Designing a minibinder for a YCII-related protein

The target is a YCII-related domain-containing protein from the Terrabacteria group. Its binding site combines strands, helices and loops, with nonpolar side chains lying among polar and charged ones.

Target sequence: MKFLISVIDDLSNSGTPAEMEAINAFNDGLRNNGQWIFAWGLQAPETATVIDNRNGANTETGKPLFEAKENFSGLWLIEAADAETAKKLAYDASKACNRKVELRPLH

Starting binder, 66 residues: MITKEKMLSALRKLLEREKDPNSELAKAARALLEAADKGEKYSASYAFYFNAVGGYKEFKKVLEEQ

Predicted starting complex, target first:
Amino acid sequence: MKFLISVIDDLSNSGTPAEMEAINAFNDGLRNNGQWIFAWGLQAPETATVIDNRNGANTETGKPLFEAKENFSGLWLIEAADAETAKKLAYDASKACNRKVELRPLH
Amino acid sequence: MITKEKMLSALRKLLEREKDPNSELAKAARALLEAADKGEKYSASYAFYFNAVGGYKEFKKVLEEQ
């Protein structure tokens, strides 16, 4: 089963050397257990563009969709045997990056 | 004990050693250094990119050589 783990950032902390080490160890665990599909970091929310062309609206806005304290800053796409395993991985991900994460199943 | 200064020094050395300036590793190291130089608040998202491309292993090698 595939799951998206989205990393949520409120700009209250930074990528310290300790965080880099913990994230690396978590990523190595995913790779070693065949659970790694993809991971990436996102640029700052100020680089976002919202585009709405429903019914020819031809609208774009150079800011994130929601003006909120919390924004997406990264992601993991994982392979896990079941939802219980994926939830445990999400707890480990949240601990490793010291950030809130959202776990959402893929079809 | 890794200070910010030691981290940045190791990233610069890693970038200098990278043979392909357009590799994901080179891009990730450069992005992290540029963010730190500008004092940008999103240095954590650059660390996710750097780690995703396997940068931590190369970073650790450089640190251990010092």
């Amino acid at each position: 089963m595939k799951f998206l783990i989205s990393v949520i950032d409120d700009l209250s902390n930074s990528g310290t050397p300790a965080e880099m080490e913990a994230i690396n160890a978590f990523n190595d665990g995913l790779r070693n257990n065949g659970q790694w599909i993809f991971a990436w970091g996102l640029q700052a929310p100020e680089t976002a563009t919202v585009i709405d062309n429903r019914n020819g609206a031809n609208t774009e806005t150079g800011k994130p969709l929601f003006e909120a304290k919390e924004n997406f800053s990264g992601l993991w796409l994982i392979e896990a045997a079941d939802a219980e395993t994926a939830k445990k991985l999400a707890y480990d991900a949240s601990k490793a990056c010291n950030r809130k994460v959202e776990l959402r199943p893929l079809h | 004990m890794i200070t910010k200064e030691k981290m940045l020094s190791a990233l610069r050395k890693l970038l200098e050693r990278e043979k392909d300036p357009n590799s994901e590793l080179a891009k990730a190291a450069r992005a992290l250094l540029e963010a730190a130089d500008k004092g940008e608040k999103y240095s954590a998202s650059y660390a996710f990119y750097f780690n995703a491309v396997g940068g931590y292993k190369e970073f650790k090698k450089v640190l251990e050589e010092q």

The strands of the target contribute V7, A39 to L42 and S73 to W76, its helices supply M20, I23, N24 and C97, and a loop runs from S12 to T16. The binder meets this surface mainly through its third helix. Every structure and outcome described here is computed rather than measured. Each mutant is made from and compared with the reference, the best design so far, and all changes are in the binder.

The first mutant changes N to V at position 51, in helix 3, where asparagine touches target I23 and hydrogen bonds to the backbone of M20. The predicted effect is positive, and this becomes the reference. Valine gives up the hydrogen bond but rests against target M20, I23 and N24, while binder A47 also reaches M20. A compact nonpolar group probably suits this largely greasy helix face.

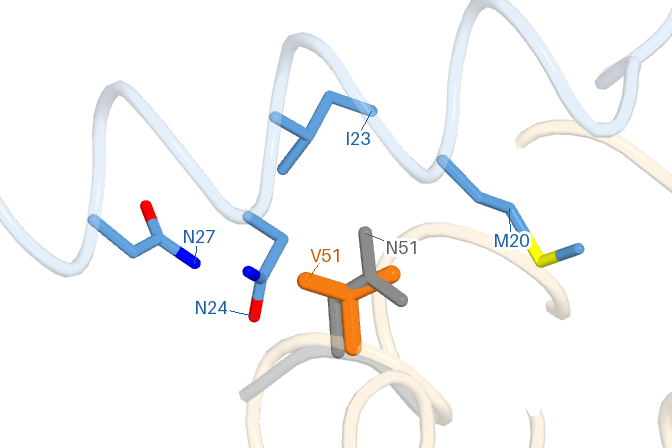
N to V at position 51 beside target M20, I23 and N24, with the old side chain gray, the new one orange and target residues blue. Each close-up shows one of several predicted models, with close polar atoms joined by dashes; the text counts only contacts that most of the models share.

Next comes Y to R at position 56, in helix 4, whose ring lies against target M20, E21 and N24. This mutant is expected to be a much weaker binder. No reliable bound arrangement emerges, so we can only infer that a flexible, charged chain replaces the ring poorly.

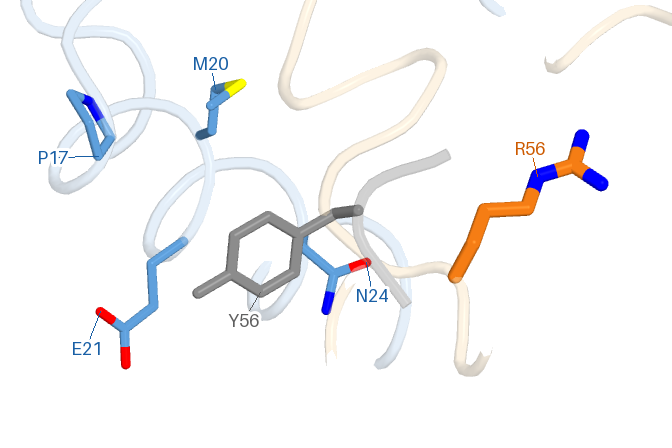
Y to R at position 56, overlaid on the reference pose near target M20, E21 and N24.

Consider F to Y at position 48 with K to Y at position 57. F48 sits among target V7, I23, A39, W40, L75 and W76. K57 hydrogen bonds to target N24 and pairs with D28, close to the like charge of R31. Predicted binding is essentially unchanged, and the reference stays. Y48 touches target V7, I23, S73 and C97, and Y57 hydrogen bonds to D28. The pocket seems to tolerate another aromatic ring, though the two changes could offset each other.

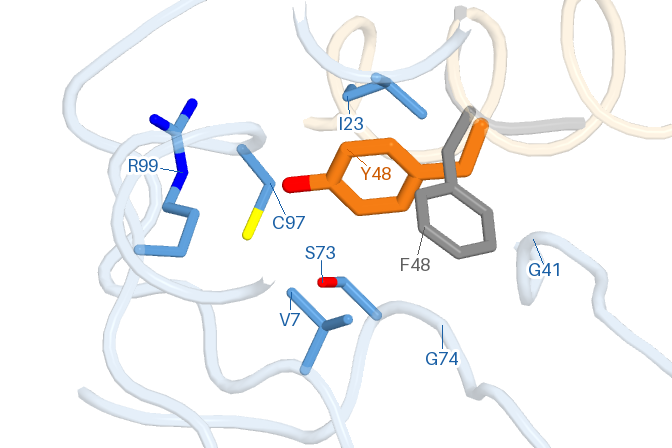
F to Y at position 48 among target V7, I23, S73 and C97.

Another mutant pairs F to S at position 48, in that same pocket, with Y to I at position 49, where tyrosine leans on target W40. The pair is computed to be highly unfavorable, and the binder cannot be placed with confidence. Small, polar serine plausibly leaves the pocket unfilled, but either change could contribute.

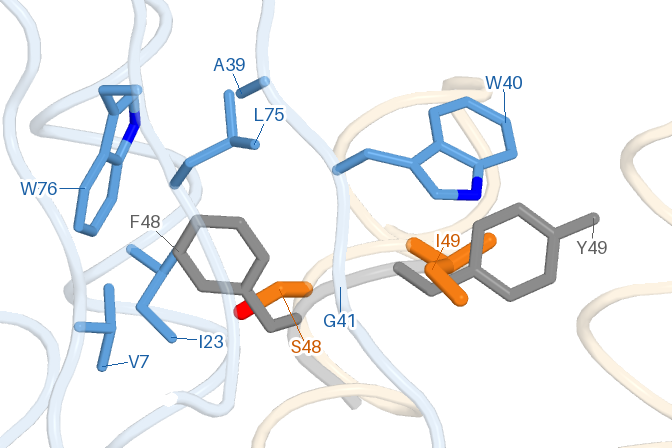
F to S at position 48 and Y to I at position 49, with target V7, I23, W40 and W76.

In helix 1, M to I at position 7 alters a residue that touches target P17. This is predicted to diminish binding. Isoleucine still meets the proline, but binder I2 loses target P17 and binder A52 loses target A39. The branched side chain may shift how the binder sits.

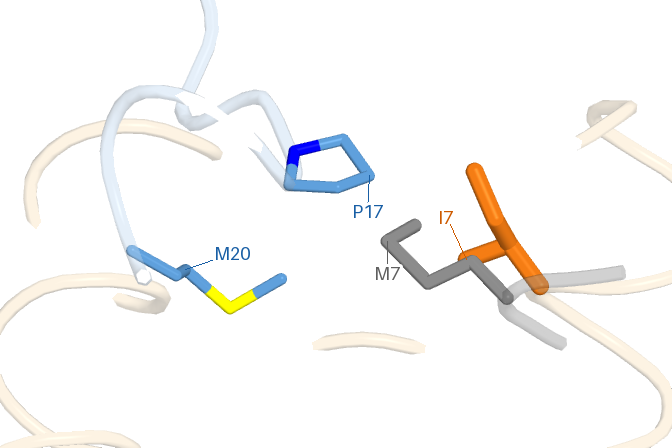
M to I at position 7 near target P17 and M20.

Now take S to D at position 45 with A to S at position 52, whose original residues contact target S73 and A39, respectively. The predicted effect is negative. D45 lies near target D9, and S52 only grazes the target strand. Charge repulsion and a poorer nonpolar contact are both reasonable explanations.

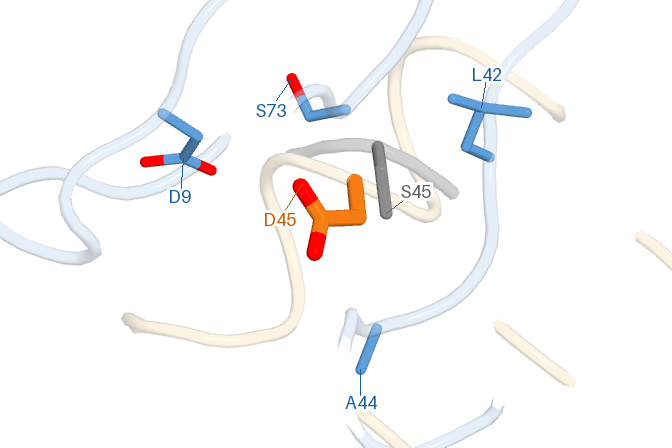
S to D at position 45 near target D9, L42 and S73.

The next mutant combines Y to F at position 49, against target W40, with V to M at position 51, against target M20, I23 and N24. It is expected to be a far weaker binder. F49 keeps the tryptophan contact, but M51 loses target N24, and binder A44 and A47 lose target S14 and M20. The longer methionine may displace helix 3, although the missing hydroxyl at 49 could also matter.

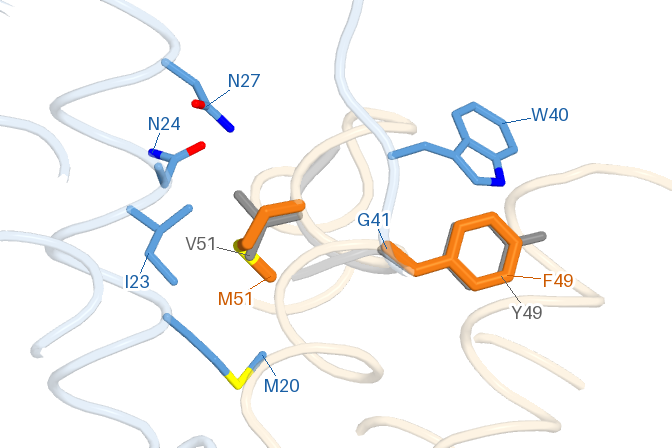
V to M at position 51 and Y to F at position 49, with target M20, I23, N24 and W40.

F to K at position 48 and Y to I at position 56 replace the ring in the pocket and the ring on target M20, E21 and N24. Together they are predicted to diminish binding sharply. No dependable complex is modelled. Burying a lysine charge is probably costly, as may be losing the broad tyrosine surface.

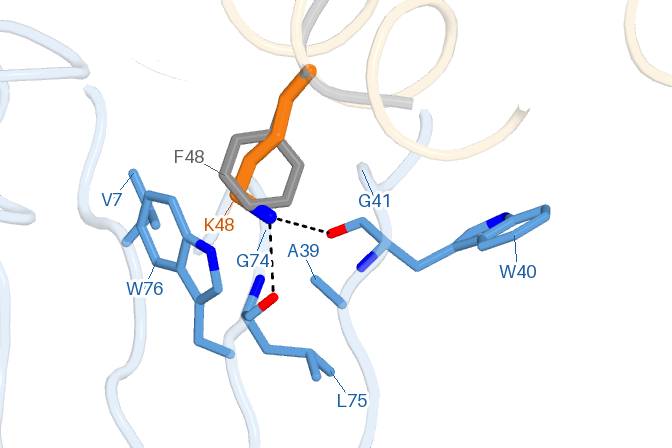
F to K at position 48 among target V7, W40, L75 and W76.

S to P at position 43 comes with Y to N at position 49. The loop serine only brushes target S14 and G15, while the tyrosine rests on W40. The combination is computed to be favorable, and both changes carry forward. P43 settles against target S14, and N49 hydrogen bonds to target W40 and the backbone of G41. Proline may steady the approach to helix 3 while asparagine satisfies polar groups on the strand, but their shares cannot be separated.

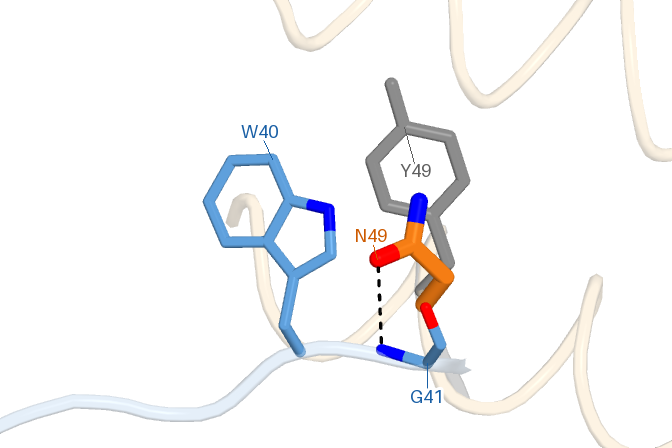
Y to N at position 49 beside target W40 and G41.

From this reference come M to F at position 7, K to R at position 41 and N to F at position 49. The old residues contact target P17, L11, and W40 with G41, respectively. The predicted effect is strongly negative. F7 touches target P17 and M20, R41 hardly reaches target L11, and F49 lies on target W40 without hydrogen bonds. Losing those bonds is a likely contributor.

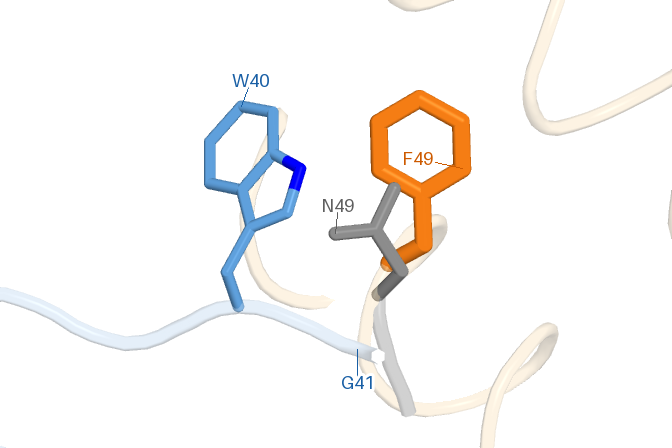
N to F at position 49 beside target W40 and G41.

Consider E to H at position 24 with S to L at position 45. E24 touches target W40, while S45 touches target S73 and hydrogen bonds to the backbone of L42. A much weaker binder is expected. Histidine keeps the tryptophan contact, and leucine meets target A44 and S73, but its side chain cannot hydrogen bond. This suggests that position 45 prefers a small polar group, though histidine may share the blame.

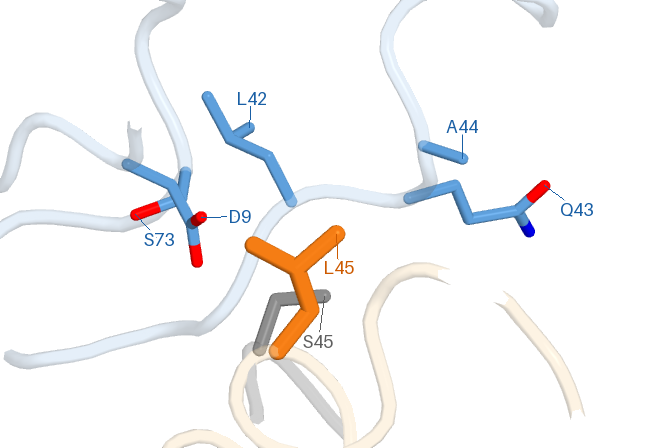
S to L at position 45 near target L42, A44 and S73.

Another mutant carries K to A at position 41, A to L at position 47 and Y to E at position 56. K41 touches target L11, A47 meets target G15 and M20, and Y56 covers target M20, E21 and N24. The set is computed to be very unfavorable. A41 moves to target N13 and L47 adds target T16, but E56 retains only N24, and binder Y42 shifts to target S14. Replacing the ring with an acid near target E21 may be part of the cost.

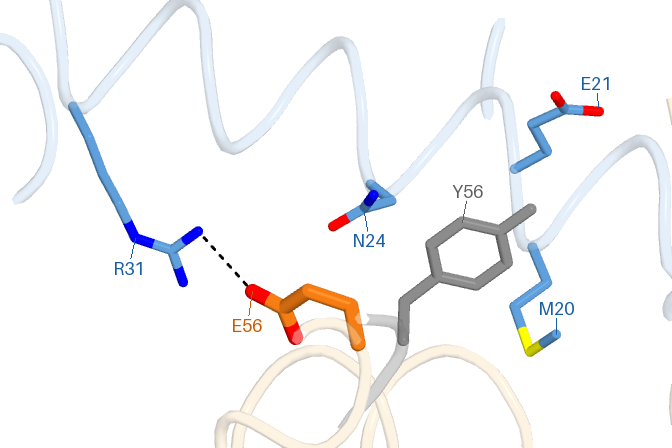
Y to E at position 56 near target M20, E21 and N24.

Within helix 3, take A to F at position 44, Y to L at position 46 and A to M at position 47. Binder A44 touches target S14, Y46 skims target Q43 and A44, and A47 meets target G15 and M20. These changes are predicted to boost binding, and all enter the reference. F44 reaches target V7, I23, C97 and R99, M47 spans target G15, E19 and M20, and L46 makes no consistent contact. Binder K41 and Y42 also form hydrogen bonds with the target loop. The larger side chains probably fill space that the alanines leave open.

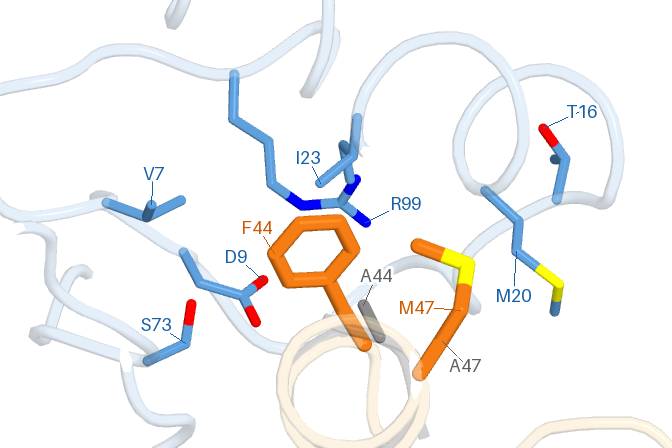
A to F at position 44 and A to M at position 47, with target V7, M20, I23 and R99.

M to I at position 7 now appears with E to H at position 24. Here M7 only grazes target M20, and E24 rests on target W40. The predicted effect is negative. I7 brushes target P17 and H24 keeps the tryptophan, while binder K41 loses its bond to target S12. The contacts at the changed positions offer little explanation.

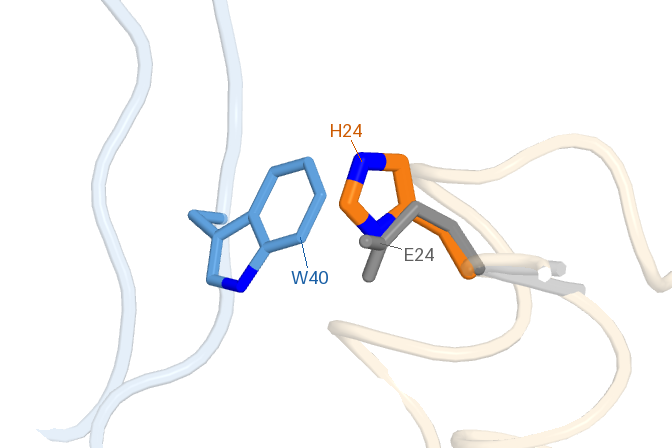
E to H at position 24 beside target W40.

Next are L to S at position 32, F to I at position 48 and F to W at position 59. L32 scarcely reaches target M20, F59 lies against it, and F48 fills the pocket over the strands. The mutant is expected to be a far weaker binder. S32 has no lasting target contact and W59 keeps M20, but I48 touches only target I23. An underfilled pocket is a likely cause, and serine might also loosen the binder's own core.

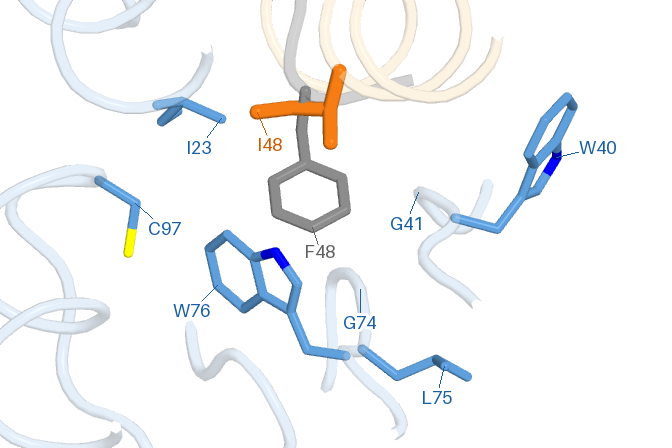
F to I at position 48 among target I23, W40, L75 and W76.

Y to R at position 42 accompanies F to L at position 44. Y42 lies along target S14 and G15 and hydrogen bonds with them, while F44 contacts target V7, I23, C97 and R99. This pair is computed to be unfavorable. R42 turns to target L11 and forms a salt bridge with E46, and L44 touches target S14, G15 and R99. The new charge pair apparently cannot repay the lost loop bonds and nonpolar contacts.

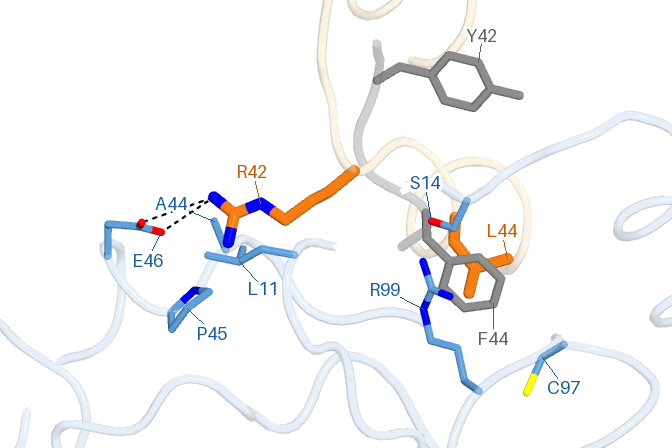
F to L at position 44 and Y to R at position 42, with target L11, S14, E46 and R99.

Now consider K to D at position 4, K to G at position 41 and Y to L at position 42. K4 has no regular target partner, K41 bonds to the backbone of target S12, and Y42 holds target S14 and G15. The predicted effect is about neutral, so the reference stands. D4 stays off the interface and G41 barely meets it, but L42 makes a main-chain hydrogen bond with target G15 and touches T16 and M20. These contacts may compensate for those lost.

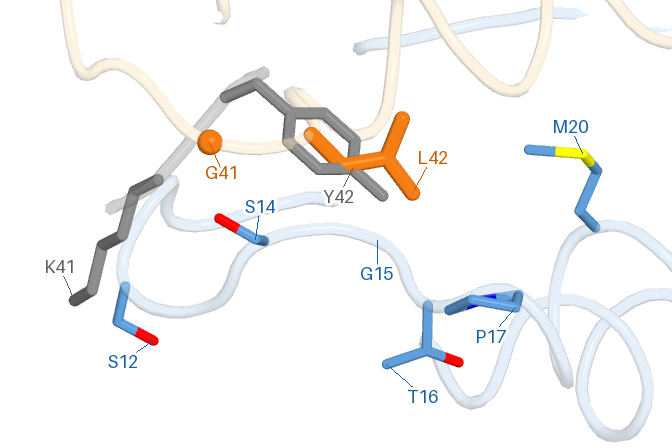
Y to L at position 42 and K to G at position 41, with target S12, S14, G15, T16 and M20.

The best design overall carries P43, F44, L46, M47, N49 and V51, and it is expected to be a much stronger binder than the starting design, with a confidently modelled interface.

Its sequence: MITKEKMLSALRKLLEREKDPNSELAKAARALLEAADKGEKYPFSLMFNFVAVGGYKEFKKVLEEQ

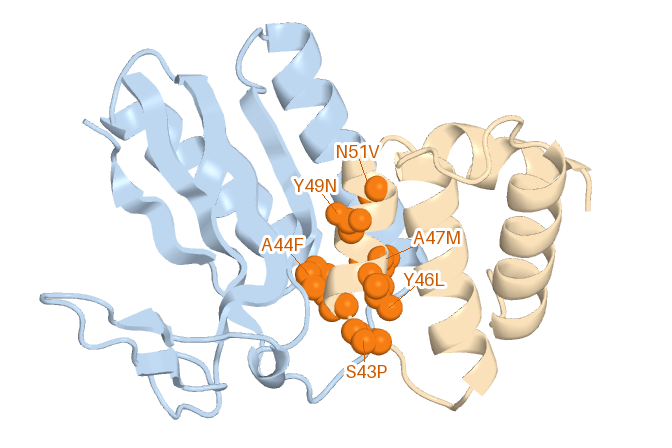
The whole final complex, with the target pale blue, the binder pale orange and side chains that differ from the start as orange spheres.

The predictions favor an interface carried by binder helix 3. Aromatic rings at 44 and 48 fill the nonpolar region around target V7 and C97. Compact valine at 51, methionine at 47 and tyrosine at 56 in helix 4 cover the target helix around M20. Small, neutral polar residues, serine at 45 and asparagine at 49, hydrogen bond to the target's strand backbone, while the binder loop at 41 and 42 allows some variety. Single changes support the choices at 51 and 56, and methionine over isoleucine at 7, whereas the rest are inferred from combinations. The predictions argue against removing the rings at 44, 48 or 56, placing an acid near target D9, lengthening the side chain at 51, or trading the hydrogen bonds at 45 and 49 for nonpolar bulk.